A binder for this DUF1566 domain-containing protein must cover a surface where aromatic and aliphatic side chains lie among carboxylates and amides. Burying the greasy groups is favorable, but polar groups buried alongside them need partners to replace the water they lose. Every structure and outcome here is computed, and none has been measured.

Target sequence: MEKYFISVLGADKKQYEIADFIARGMNYTNAIGIIVTTEFMSRILAFDTWQERWGNTDRVLTEEQNESVAMQTFSGLNLTRRIIEGQAGIDGMTAAKRCWNYQKGGFQWYLPCLMELGVLCAYRDEINKAMKEIGCPDECLLPTEDSDETWAWSSSEYSQGGSWYVNFSNGYFNNDGKNYSNMVRVVAAFQPSPSLLTGEAKSNDCLHSDEALINMLRERGYKGELTKTLTI

Starting nanobody: QVQLQESGGGLVQAGGSLRLSCAASGSIYSVIRFGWYRQAPGKEREQVAGISRHGDTTYADSVKGRFTISRDNDTVYLQMNSLKPEDTAVYYCAATQPYGFFGGVEETYWGQGTQVTVSS

Here is the predicted structure of the unmutated complex.
């Protein structure tokens, strides 16, 4: 049985079990976000969502990430910071700027990396249940149905012209053109249990990052196959 | 997960026009591109036009300037003008979506086809 914990961060910056939060007479207007704690990460997910372009298409701002590199990265904070630095001369809003400028609760919010989005997608039904229980409107929910709003931008750069996204309706990963708008969700680091993160992250990062995420998606009911392409 | 139904084929004189329609249902927002293909007797199926989810279009050299692909959400059209006898074929609508978790595998869904016949 996989270990995870979905809780809520109150406006008082205290972590609550969902049932206890409700029993105290609180709802989403008294909360900063949902805390998603797993063996891979612990993050605050904010309630706000946007549609936003990734940004520039003329250069790589961080690094080109193939699937293997993207799956070995568990935090988008440093990636988002580097993207923001690279976007200093770019007019207009971008996905990273949207996240970086978000200030609820005084946290440094950032654009999730591919792995963080993969984890959020893997637990989307539990997250949505928690959001509904604390009275969030439907607009806060992570999408589950096929629509033009299900692709979420990550801070994981694919190439000069593209970046990785997760399709929240089916859990599939792919890249899209940086000039196009996709869904943006914003997260912040939360540190409830450093021993879980330290032990598990080191053991898994070296050997099984892409397989670990794929297995998590399968355990959560998403369908798909890992494909090995043999070029002769 | 995507179902496609073509319509609009038929018999037309050279120089005429036809408009093909393709009604798509299912997971249409996960489709990365739609296309029109054709297959004449004794020939391989060839792509004549494609449209990405973002509206970017491509055309085979043999139809550039005569055919126009367009999309209205769940319906893909092929406007065929200045038709030639060489355009005679069964026309197929296709939808391509990622399959699997790391976009290296794509699955293409096909309609049943609609016959276009261009008489001299």
């Amino acid at each position: 049985m996989e270990k995870y914990f979905i809780s809520v961060l109150g406006a008082d910056k205290k972590q609550y079990e969902i049932a206890d939060f409700i029993a105290r007479g609180m709802n989403y207007t008294n909360a900063i976000g949902i805390i998603v704690t797993t063996e891979f990460m612990s993050r605050i997910l904010a309630f706000d969502t946007w549609q936003e372009r990734w940004g520039n298409t003329d250069r790589v701002l961080t690094e080109e990430q193939n699937e293997s590199v993207a799956m070995q990265t568990f935090s988008g904070l440093n990636l988002t910071r580097r993207i923001i630095e690279g976007q200093a001369g770019i007019d207009g809003m971008t996905a990273a700027k949207r996240c970086w400028n978000y200030q609820k609760g005084g946290f440094q919010w950032y654009l999730p990396c591919l792995m963080e989005l993969g984890v959020l997608c893997a637990y989307r039904d539990e997250i949505n249940k928690a959001m509904k229980e604390i009275g969030c409107p439907d607009e806060c929910l992570l999408p589950t149905e096929d629509s033009d709003e299900t692709w979420a931008w990550s801070s994981s750069e694919y190439s000069q012209g593209g970046s990785w996204y997760v399709n929240f309706s089916n859990g599939y990963f792919n890249n899209d053109g940086k000039n196009y708008s996709n869904m943006v969700r914003v997260v912040a680091a939360f540190q409830p249990s450093p021993s879980l993160l330290t032990g598990e992250a080191k053991s898994n990062d070296c050997l099984h990052s892409d397989e670990a995420l794929i297995n998590m998606l399968r355990e959560r009911g998403y369908k798909g196959e890992l494909t090995k392409t043999l070029t002769i | 997960q995507v179902q496609l139904q073509e319509s609009g084929g038929g018999l037309v004189q050279a120089g005429g026009s036809l408009r093909l329609s393709c009604a798509a249902s299912g997971s249409i927002y996960s489709v990365i591109r739609f296309g029109w293909y054709r297959q004449a007797p004794g020939k391989e199926r060839e792509q004549v036009a494609g449209i990405s989810r973002h509206g970017d279009t491509t055309y085979a050299d043999s139809v550039k300037g005569r055919f126009t692909i367009s999309r209205d959400n769940d319906t893909v059209y092929l406007q065929m003008n200045s038709l030639k006898p060489e355009d005679t074929a069964v026309y197929y609508c296709a939808a391509t979506q990622p399959y699997g978790f790391f976009g290296g595998v794509e699955e293409t869904y096909w309609g049943q086809g609609t016959q276009v016949t261009v008489s001299s």

Residues are numbered sequentially along each chain, not by an antibody scheme. Initially, the binder's CDR1 hydrogen-bonds to target D146 and N167, CDR2 meets target W151, D176 and Y180, and CDR3 lays F101 and F102 against a largely hydrophobic surface. Each design alters the incumbent, the best binder so far, and is compared with it.

## Design 1: position 105

V105->P is predicted to diminish binding. This CDR3 valine rests against target T227, and the variant cannot be placed reliably. Proline removes a backbone NH and restricts the chain, which may disturb the loop's shape.

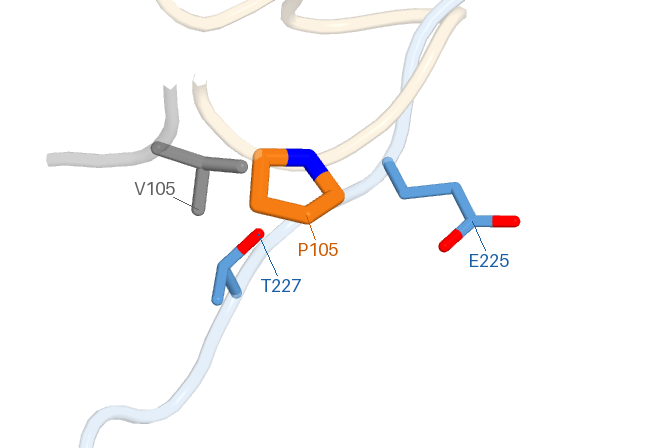
V105->P overlaid on the earlier pose near target E225 and T227, with the old side chain gray, the new one orange and target residues blue. These views use one predicted model apiece and draw its polar contacts as dashes; the description keeps to bonds found in a majority of the models.

## Design 2: position 30

With S30->D, the modelled interaction gets weaker. The CDR1 serine hydrogen-bonds to target D146 and N167. No dependable pose emerges, but aspartate plausibly puts negative charge beside the D146 carboxylate while removing a hydroxyl donor.

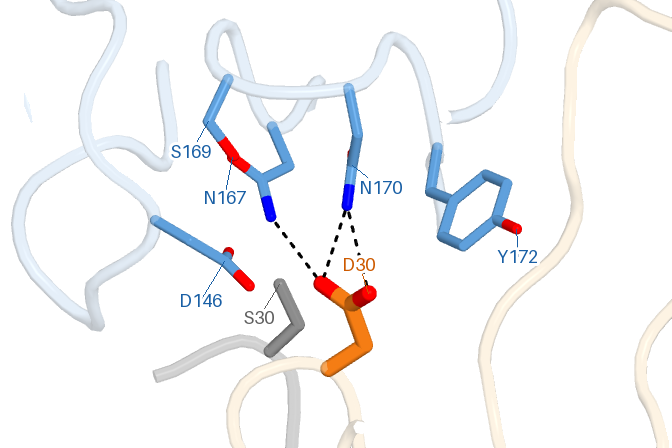
S30->D with target D146, N167 and N170.

## Design 3: positions 29 and 102

Y29->N/F102->W underperforms in silico. In CDR1, Y29 lies along target D146, S147 and D148, while CDR3's F102 touches target E67, M71, F173, D210 and I214. Asparagine offers less surface and tryptophan needs more room. Either could matter, and the new pose is uncertain.

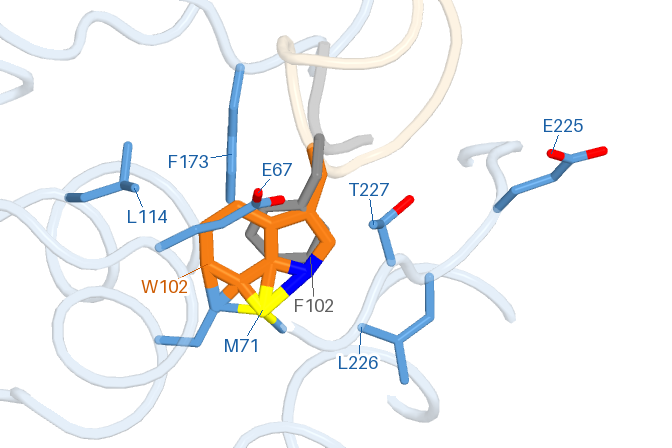
F102->W with target E67, M71 and F173.

## Design 4: positions 28 and 102

I28->T/F102->L ranks far worse, with no trustworthy pose. CDR1's I28 makes a backbone hydrogen bond to target D146, which threonine could in principle keep. Leucine remains hydrophobic but lacks the flat face of F102. Their effects cannot be separated.

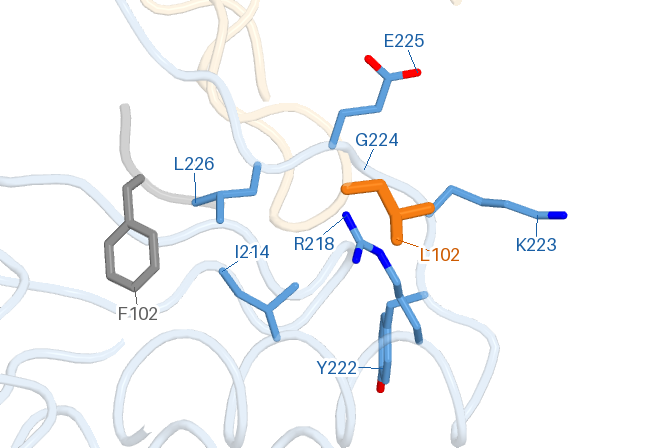
F102->L overlaid on the earlier pose near target I214, R218 and Y222.

## Design 5: position 32

I32->T is predicted to be harmful. This CDR1 isoleucine only grazes target W151, and the variant's placement is unresolved. So slight a contact explains little, though a smaller, more polar residue might support the loop less well.

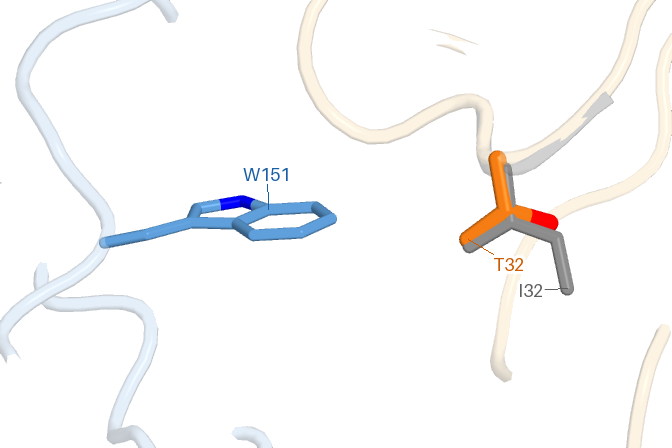
I32->T with target W151.

## Design 6: positions 30 and 101

The modelled interaction gets much weaker with S30->H/F101->W. Binder F101 sits among target Y172, I214, L217 and Y222, and pairs its backbone with target F173. Both changes add bulk at close contacts, so crowding is possible, but no reliable pose shows where.

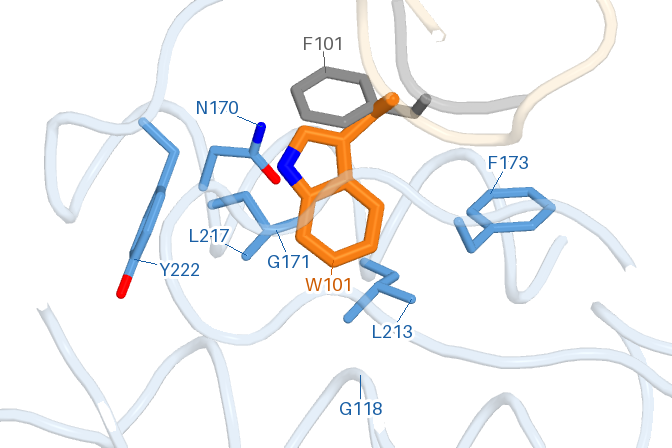
F101->W with target F173, L217 and Y222.

## Design 7: position 107

E107->I outperforms in silico and becomes the incumbent. Neither residue at this CDR3 position touches the target consistently, so contacts do not explain the gain. Removing a charge or favoring an extended backbone might help indirectly.

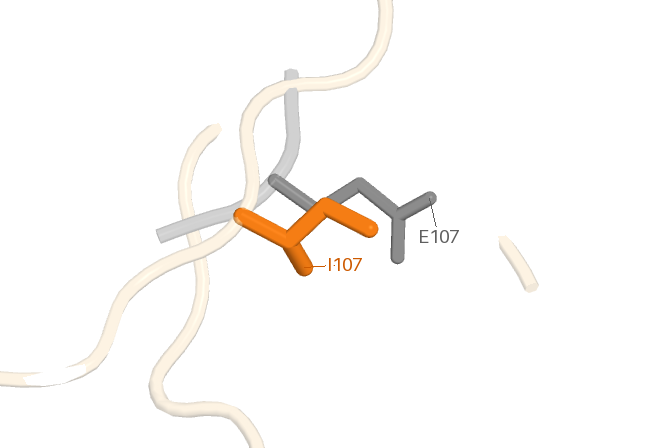
E107->I, with no target residue close enough to draw.

## Design 8: positions 33 and 99

R33->M/Y99->R is predicted to boost binding, and both changes are carried forward. CDR1 position 33 has no steady target contact before or after. In CDR3, Y99 lies against target Y172 in the incumbent, whereas arginine forms a salt bridge with target E67, leans on F173 and hydrogen-bonds to its backbone.

The pose shifts. Binder S30 and Q97 now touch target Y172, and Y29 gains a backbone hydrogen bond to target W151. Binder F101 leaves Y172, F102 leaves target M71, and G103 loses its bond to E67. The charge pairing is an attractive explanation, although R33->M may contribute.

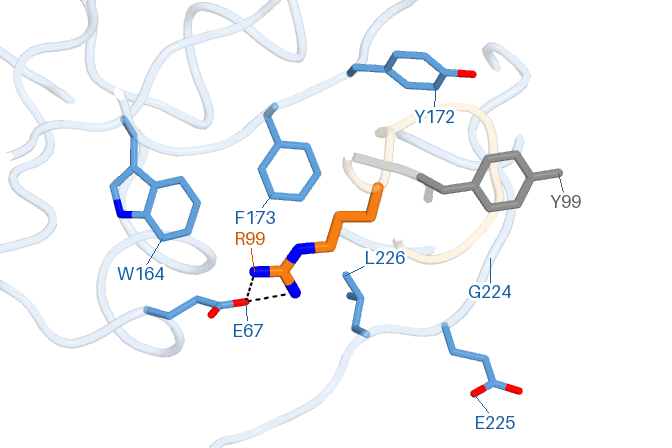
Y99->R with target E67, Y172 and F173.

## Design 9: positions 28 and 31

I28->N/V31->W underperforms badly in silico and yields no convincing pose. Binder I28 bonds through its backbone to target D146, and V31 just brushes target W151. Losing a hydrophobic side chain or inserting a large indole could distort CDR1.

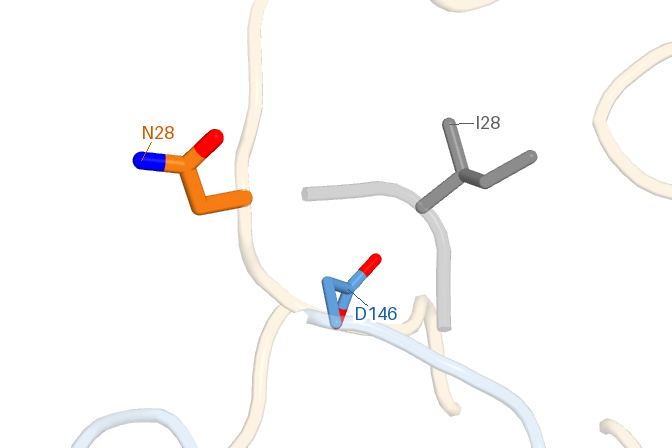
I28->N overlaid on the earlier pose near target D146.

## Design 10: positions 29 and 99

Y29->F/R99->Y ranks worse. Phenylalanine keeps tyrosine's contacts with target D146, S147 and D148, but the backbone bond to W151 disappears. Binder Y99 touches target Y172, G224 and E225, giving up the E67 salt bridge and F173 backbone pairing. The pose shifts, returning binder F101 to target I214 and L217, and F102 to M71. This suggests that arginine supports the preferred arrangement, though it is not tested alone.

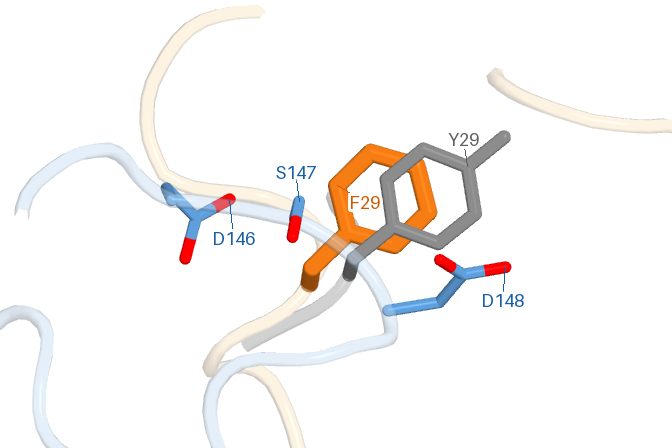
Y29->F with target D146, S147 and D148.

## Design 11: position 29

Y29->L is predicted to diminish binding sharply. Leucine still touches target D146, but loses S147, D148 and the backbone bonds to D146 and W151. Elsewhere, binder I28 and R53 lose hydrogen bonds to target D146 and D148 respectively, and P98 leaves target F173. The aromatic ring appears to seat CDR1 against this acidic loop.

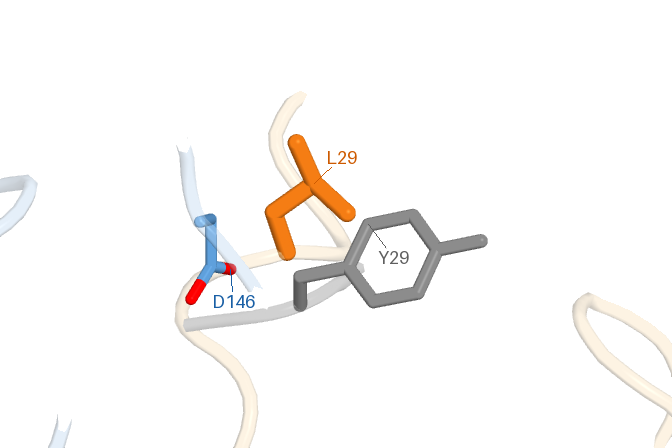
Y29->L near target D146, with the old binder overlaid on the new pose.

## Design 12: positions 97 and 99

Q97->R/R99->Y ranks far worse, and its pose is indeterminate. CDR3's Q97 touches and hydrogen-bonds to target Y172, where arginine may be too long or costly to bury. Tyrosine at 99 again cannot form the salt bridge to target E67, so moving the charge along the loop seems a poor substitute.

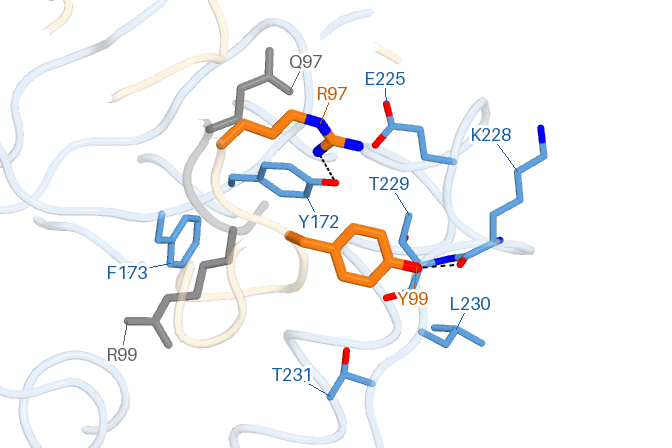
Q97->R/R99->Y with target Y172, F173 and E225.

## Design 13: positions 97 and 105

With Q97->L/V105->E, the modelled interaction gets stronger, giving a new incumbent. Leucine stays against target Y172 without glutamine's hydrogen bond, suggesting that nonpolar contact with the ring suffices. Binder position 105 has no steady contact before or after, and may tolerate glutamate by facing water. Neither change is isolated. The Y29 bond to target W151 and the P98 contact with target F173 vanish, so both appear dispensable.

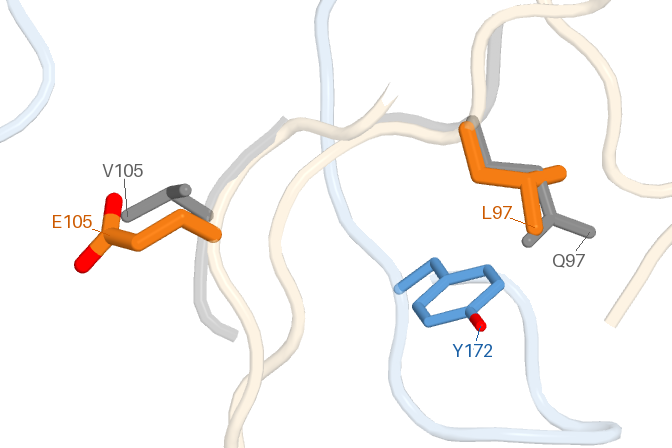
Q97->L/V105->E with target Y172.

## Design 14: positions 30 and 102

S30->N/F102->Y is predicted to be very harmful. Binder S30 now hydrogen-bonds to target D146, N167 and N170, while F102 nestles against target C121, A122, N170 and G171. Asparagine might not fit the serine's network, and tyrosine might bury an unpartnered hydroxyl. No reliable pose distinguishes these possibilities.

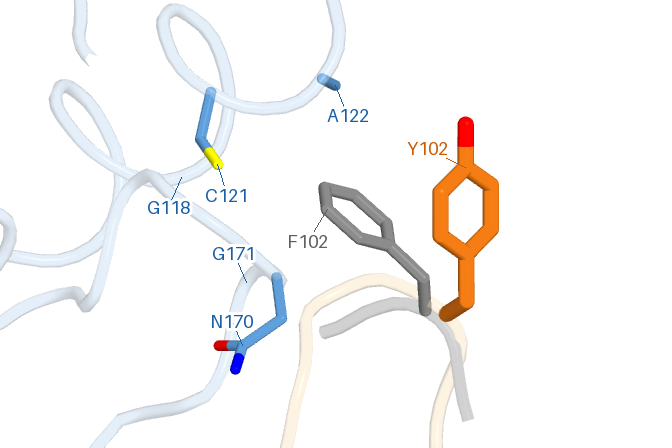
F102->Y overlaid on the earlier pose near target C121, A122, N170 and G171.

## Design 15: positions 27 and 30

S27->I/S30->Y ranks much worse and cannot be docked with confidence. Binder S27 only skims target D146. Tyrosine at 30 keeps a hydroxyl but holds it much farther from the backbone, probably beyond serine's partners. A contribution from isoleucine remains possible.

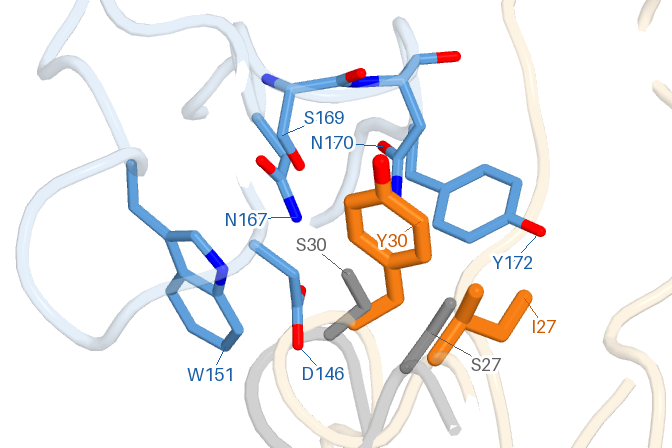
S27->I/S30->Y overlaid on the earlier pose near target D146, N167, N170 and Y172.

## What the predictions favor

Design 13 is the best overall. It carries R33->M/Q97->L/Y99->R/V105->E/E107->I, has a confidently modelled interface and ranks far better than the start.

Final nanobody: QVQLQESGGGLVQAGGSLRLSCAASGSIYSVIMFGWYRQAPGKEREQVAGISRHGDTTYADSVKGRFTISRDNDTVYLQMNSLKPEDTAVYYCAATLPRGFFGGEEITYWGQGTQVTVSS

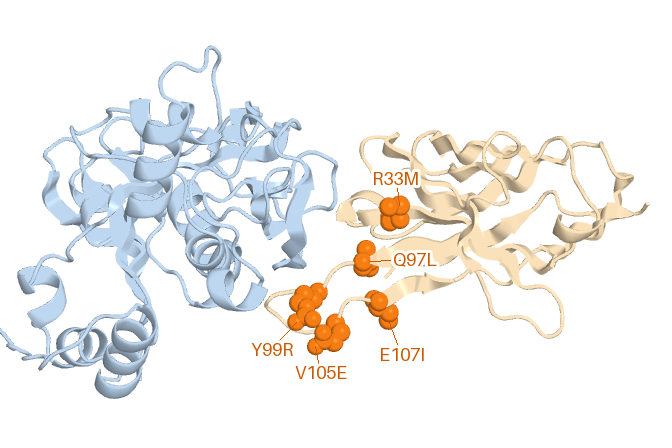
The final complex, with the target pale blue, the binder pale orange and side chains that differ from the start as orange spheres.

In CDR1, the predictions favor backbone hydrogen bonds from positions 28 to 30 to target D146, an aromatic ring at 29, a small serine at 30 and hydrophobic I32 beside target W151. CDR2, never varied, places R53 at target W151 and N182, and H54 and D56 around target D176 and Y180.

In CDR3, they favor leucine at 97 against target Y172, arginine at 99 opposite target E67, and phenylalanines at 101 and 102. Binder F101 settles among target M71, L114, M115, G118, V166 and F173, with F102 beside target C121 and A122. The backbones of R99 and F101 pair with target F173 and G171 respectively. Isoleucine is preferred to glutamate at 107 despite making no steady contact.

The clearest things to avoid are leucine at 29, aspartate at 30, threonine at 32 and proline at 105, each unfavorable alone in the design where it is tested. Larger residues at 30, replacements for I28 or either phenylalanine, and a return to tyrosine at 99 also look unpromising, though that evidence comes from paired changes.